The starting design is a 91-residue minibinder that lays two helices and part of a sheet against its target, a coenzyme Q-binding COQ10 START domain protein from Sordariales. Every structure and binding effect described here comes from computation, with nothing measured.

Target sequence: MAPFSLPADTAFPSDKAAVLPAPLPTPSHGPGGSFTIASSTRINAPPSKCLDIVRNAADYPSWNPFCRLVKIDSQPSPPPPSTTTTTTTTTLPPDHLHLGTVFTFDVHFNPSPDSKPSTRSQERVSVLEDITDPSSKKVIGHRIGWVQIGPQPDWMLRCERIQEFVQVEAPDGKEGVTTTEYRNWETFYGAVAVVVRLAAGEGVRRGFEGWMGGLKKKAEEGGGN

Starting binder: RKVKVFKISATPDDDDSDDDEDEEDLKDLLSKFKDSDVVADLIQFLLGFDPESPSEDSESFPLDDDESLSVRIYETEEGGNYRYTFVIVLT

Predicted starting complex, target first:
Amino acid sequence: MAPFSLPADTAFPSDKAAVLPAPLPTPSHGPGGSFTIASSTRINAPPSKCLDIVRNAADYPSWNPFCRLVKIDSQPSPPPPSTTTTTTTTTLPPDHLHLGTVFTFDVHFNPSPDSKPSTRSQERVSVLEDITDPSSKKVIGHRIGWVQIGPQPDWMLRCERIQEFVQVEAPDGKEGVTTTEYRNWETFYGAVAVVVRLAAGEGVRRGFEGWMGGLKKKAEEGGGN
Amino acid sequence: RKVKVFKISATPDDDDSDDDEDEEDLKDLLSKFKDSDVVADLIQFLLGFDPESPSEDSESFPLDDDESLSVRIYETEEGGNYRYTFVIVLT
């Protein structure tokens, strides 16, 4: 089975978020979306540090102006231990996102620090995997994603959000600095996706910019290890 | 003096946006509620819709003094196929 990949010439908005000219596929739902909102930036921190921030559900209030609280609704059964190391991973950390974790975001379309959540969105982590350079076979990054879940039928409304953290060489040749290319997109599918775009698209777009900026700032604290 | 009605019709098997030319009218209607709790409540209504539920498939959202936004979802059956119509009404 081939790993998931985007079309080779896919362009992401740099340092901003935008509705793309054409929707992108996602691993769980494939092609055929109605619209995609996407964003990207460079983060002066390793991909693993960026991923760890996104996985740490308890710490979202400290950095994320868009999704300010994450409630873990359920955790999956632990995967079997992969090696002979001290099976210390037989229990999943209860405050972290894992493949199959079900959780709920408090989503704030209003950027005011005192705003109440605009909506709550339940999600399931659908993707948590390494990105491997096909030529060198080395792990160069990470991918995490989640699908919205609810009682609505799939033909009516579905969405999946994907975030990728890929190691890149610093463009200025800054020695010893690890830089991550952060790419984020969410694709909305279904008959009423147009209503979501018209009603909430700007809120999501602005929210993605806030998420991206908060993540970058948090990851770059303490230097670019 | 009445109501603006916007319809989106779809069938599960025959993906058809129908491209109601009223998209600009829907955009104009929804722009009156930018960043409002009503937009969020509309989204929550759509996310909570369950065609297997016996509950009412409609919701109304008060806006200004004498305005409200309501959403209703209809299921109709013709020839063994189901069609769903999403009707958004400003009154």

The binder's first helix sets Leu26 and Leu30 against a greasy target helix around Val195 and Leu198, while binder Glu23 forms a salt bridge with target Arg197. Its second helix and the following loop reach from target Ala199 to the loop around Pro153. Binder Pro12, Tyr84 and Phe86 gather on target Trp155. This design is the first baseline, the running best that each candidate is built from and compared with.

What does Val39Tyr do in the binder's second helix? The candidate ranks far worse, with no reliable binding pose. Valine rests against target Ala199, and a large aromatic ring probably cannot fit so close to the target helix.

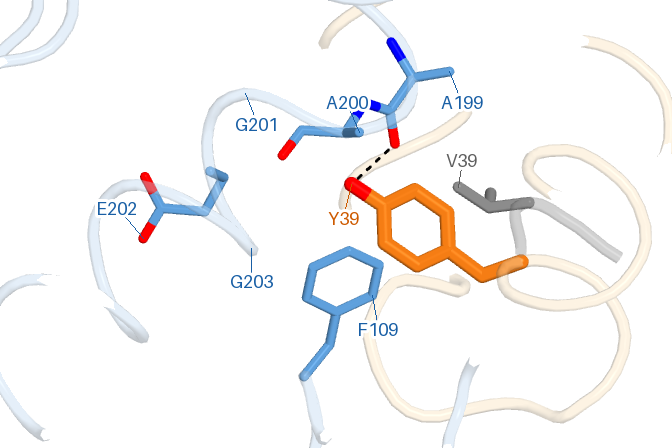
Val39Tyr near target Phe109, Ala199 and Ala200, with the old side chain gray, the new one orange and target residues blue. In every panel, a dashed line is a polar contact in that particular model; the description keeps to bonds found in a majority of the models.

What about Ala40Tyr, one position along? The modelled interface improves, and this becomes the baseline. Alanine reaches only target Ser118, whereas tyrosine also meets Phe109 and Ala200, apparently filling open space. Nearby, binder Ile43 shifts from target Ala200 to Ala199, and binder Leu47 picks up target Leu157.

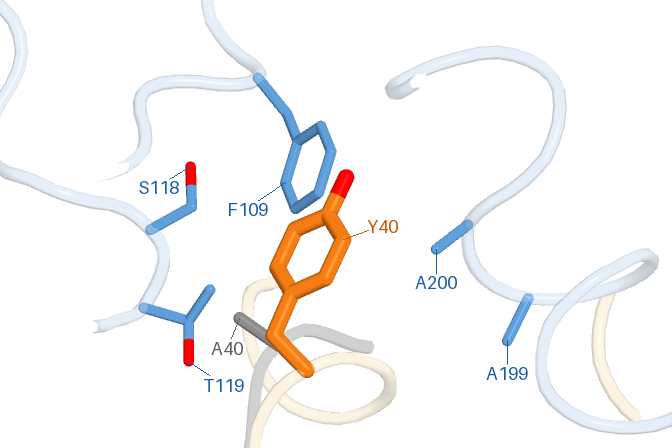
Ala40Tyr with target Phe109, Ser118 and Ala200.

Does Val89Thr, in the binder's fourth strand, make a difference? It scores level with the baseline and is not kept. Neither residue has a lasting target contact, and threonine preserves the branched shape that suits a strand.

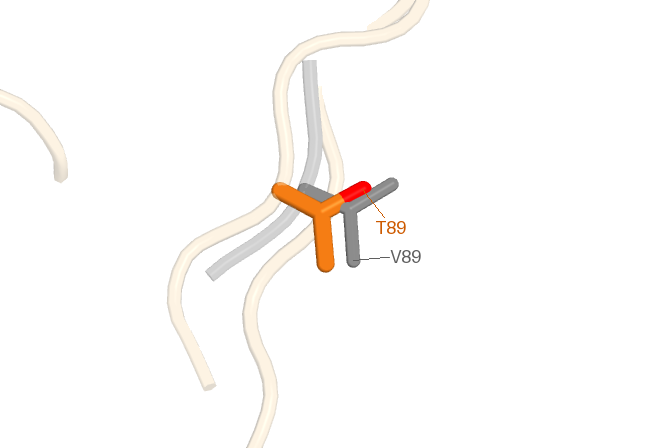
Val89Thr, with no target residue close enough to draw.

How does Glu21Asp/Glu23Gln/Leu47Val fare? It is a far poorer predicted binder, with no dependable pose. Binder Glu21 has no steady contact to lose, but glutamine at 23 removes the charge paired with target Arg197, and valine at 47 shortens the side chain touching target Leu157. Either could matter, and the combination cannot separate them.

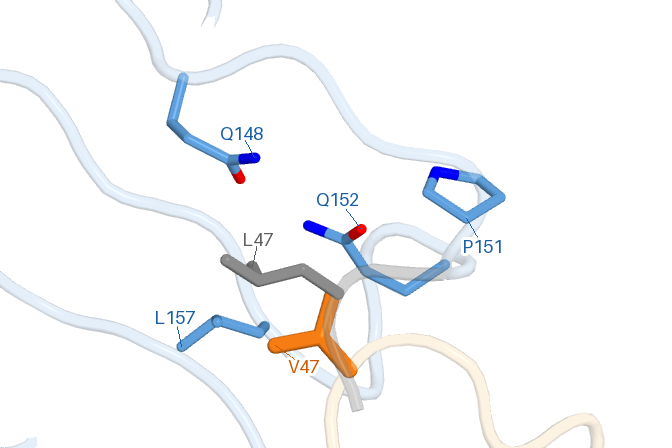
Leu47Val with target Gln148, Gln152 and Leu157.

And Pro12Val/Ser17Trp/Phe49Ile, all in binder loops? The candidate scores far below the baseline and cannot be placed with confidence. In the baseline, Pro12 lies on target Trp155 and Ser17 grazes Ala191, while Phe49 contacts Met156 and makes a backbone hydrogen bond with Gln152. Lost rigidity, added bulk and a missing aromatic ring are all possible causes.

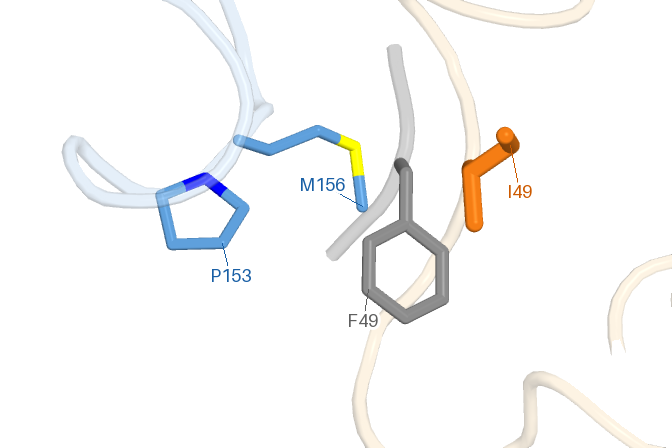
Phe49Ile with target Pro153 and Met156.

What happens with Pro12Ile/Leu30Ser/Phe49Leu? The modelled interface deteriorates sharply, leaving the pose uncertain. Besides replacing the same proline and phenylalanine, this puts a small polar serine where leucine covers target Leu198 and Ala199. That seems a poor match for a nonpolar surface, though no single mutation can be blamed.

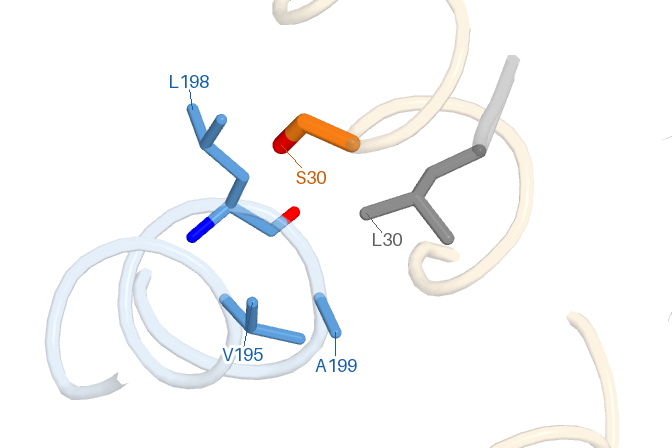
Leu30Ser, laid onto the earlier design's pose, with target Val195, Leu198 and Ala199.

Where does Gly48Ala, at the end of the second helix, leave things? The ranking is essentially unchanged, so glycine stays. Both residues only brush target Pro151, and the extra methyl group appears to find little to do.

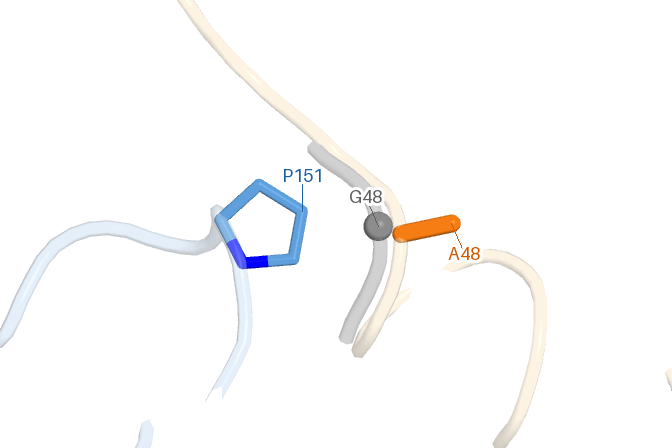
Gly48Ala with target Pro151.

How does the binder take Pro51Met? It ranks far worse, and no convincing pose emerges. The binder's proline sits against target Pro153 and also restricts its own loop. Methionine is hydrophobic too, but its flexibility may sacrifice both the compact fit and the loop's shape.

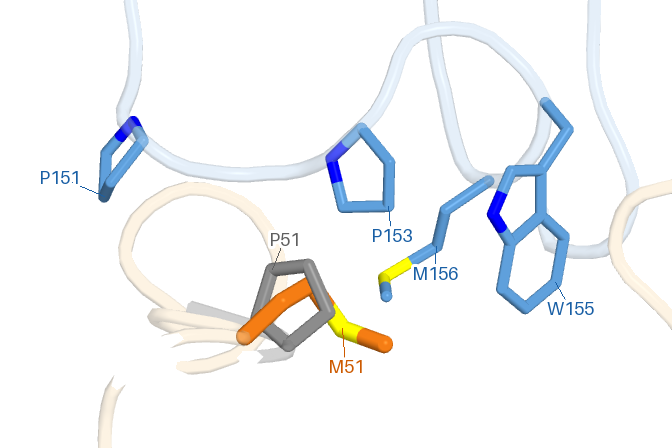
Pro51Met with target Pro151, Pro153 and Trp155.

What comes of Leu46Ile in the second helix? This candidate is a much poorer predicted binder. Leucine nestles against target Met156 and Val195, whereas isoleucine only skims those two, along with Gln152 and Val192. The residues are isomers, so shape is the likely issue: isoleucine branches nearer the backbone and seems to fill this space less well.

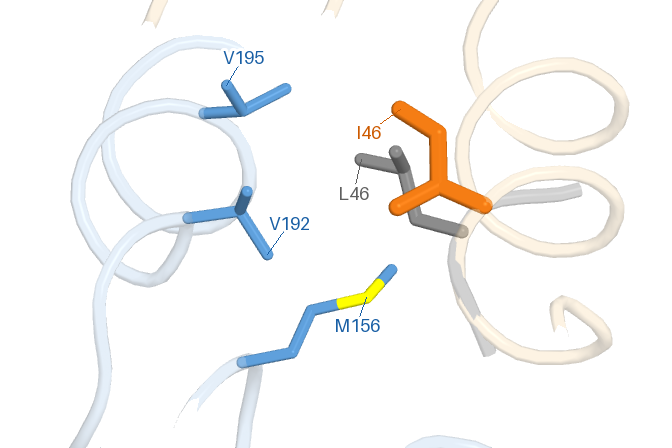
Leu46Ile with target Met156, Val192 and Val195.

How does Asp20Leu/Lys27Arg/Leu47Arg compare? It scores above the baseline and replaces it. Leu20 contacts target Val194, where aspartate had no steady partner. Arg27 keeps lysine's contact with target Leu198, although it lies near the like-charged Arg197. Position 47 trades target Leu157 for Gln148, a polar neighbor that may suit arginine. Meanwhile, binder Leu46 gains target Val192, and binder Ile43 loses Ala199. The added hydrophobic contact is a plausible benefit, but the credit belongs to the set.

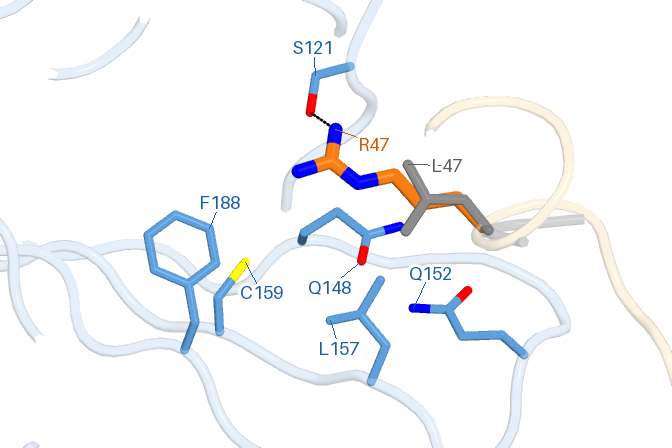
Leu47Arg with target Gln148, Gln152 and Leu157.

What is the effect of Asp18Val/Asp50Asn in the binder's loops? The candidate ranks better, and both mutations join the baseline. Val18 settles against target Ala191, which aspartate hardly reached. Asn50 retains the contact with target Pro151 and adds a hydrogen bond to its backbone. An amide can donate such a bond, unlike a charged aspartate. Either change, or both, could explain the gain.

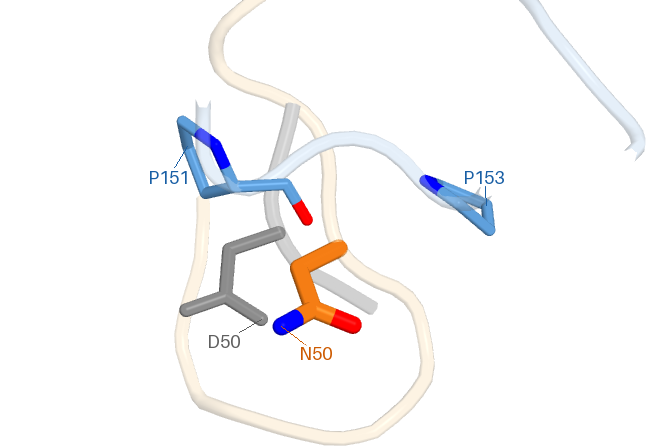
Asp50Asn with target Pro151 and Pro153.

What follows from Ala10Ile in the binder's first strand? The modelled interface deteriorates badly, and the pose is no longer trustworthy. Alanine already touches target Trp155, so a bulky, branched replacement probably crowds the ring.

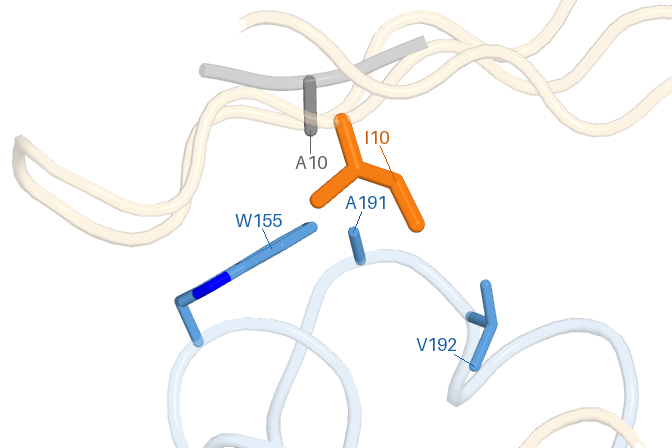
Ala10Ile, laid onto the earlier design's pose, with target Trp155, Ala191 and Val192.

How does Phe6Leu, in the same strand, perform? It ranks worse. Neither side chain holds a steady contact with the target, so the contacts do not explain the drop. An effect on the binder's own packing is possible.

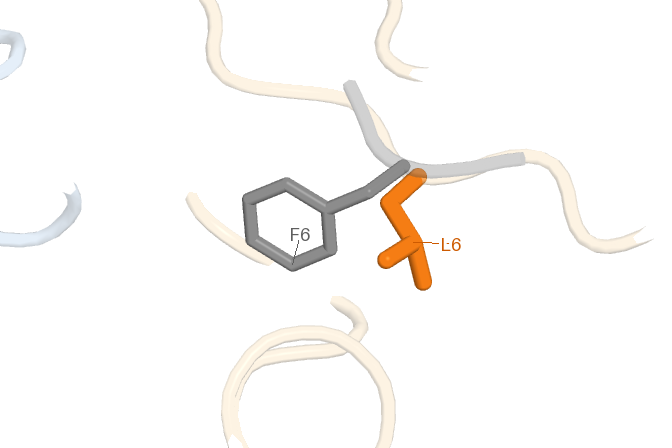
Phe6Leu, with no target residue near enough to show.

And the pair Phe6Leu/Ile8Val? This scores far below the baseline. Position 6 still has no steady contact, but Ile8 had rested on target Val192, and the shorter valine only grazes Ala191, Val194 and Val195. Binder Glu23, Val39 and Leu42 lose packing against the target helix, although binder Ile43 and Ile88 gain some. Since Phe6Leu alone costs less, shortening position 8 probably adds to the damage.

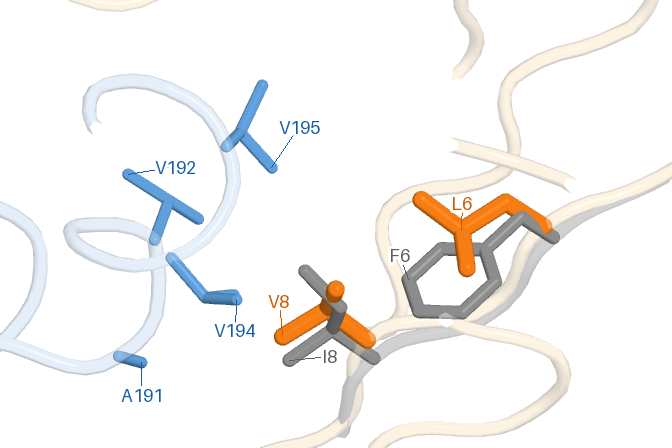
Ile8Val and Phe6Leu, with target Ala191, Val192, Val194 and Val195.

What does Ser36Glu do in the loop before the second helix? It yields a far poorer predicted binder without a credible pose. Serine has no persistent target contact, so the contacts leave this unexplained, though a longer, charged residue might disturb the loop.

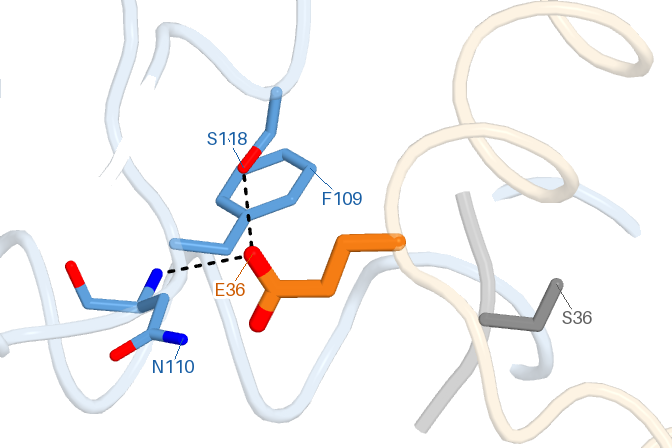
Ser36Glu with target Phe109, Asn110 and Ser118.

The best design overall carries Asp18Val/Asp20Leu/Lys27Arg/Ala40Tyr/Leu47Arg/Asp50Asn. It ranks far better than the start, and its interface is predicted with confidence.

Final binder: RKVKVFKISATPDDDDSVDLEDEEDLRDLLSKFKDSDVVYDLIQFLRGFNPESPSEDSESFPLDDDESLSVRIYETEEGGNYRYTFVIVLT

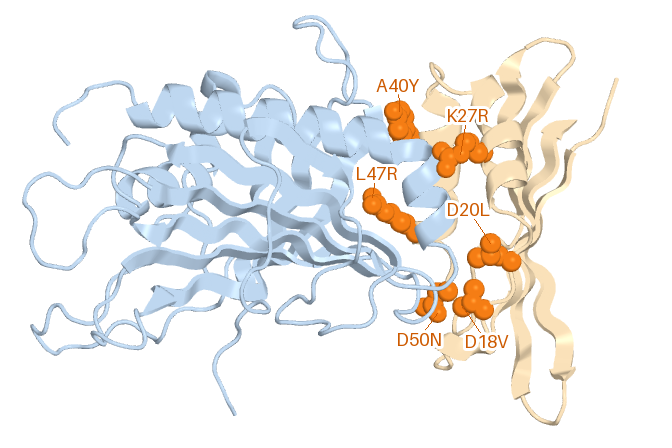
The final complex, with the target pale blue, the binder pale orange and side chains that differ from the start as orange spheres.

For this target, the predictions favor closely fitted hydrophobic cover from Ala191 to Ala200. Binder Ile8, Leu26, Leu30, Val39, Leu42, Ile43 and Leu46 supply it, extended by Val18 and Leu20 in place of aspartates. Target Trp155 and Met156 are covered by compact Ala10 and Pro12 and aromatic Phe49, Tyr84 and Phe86, while binder Pro51 meets target Pro153.

A large ring is favored at binder position 40, facing target Phe109. The preferred polar arrangement, though never tested residue by residue, has binder Glu23 by target Arg197, Arg47 by Gln148 and Asn50 by the Pro151 backbone. The predictions argue against extra bulk at binder positions 10 and 39, isoleucine at 46, methionine at 51 and probably a shorter side chain at 8. They also favor keeping Phe6 and Ser36, even though neither makes a steady contact with the target.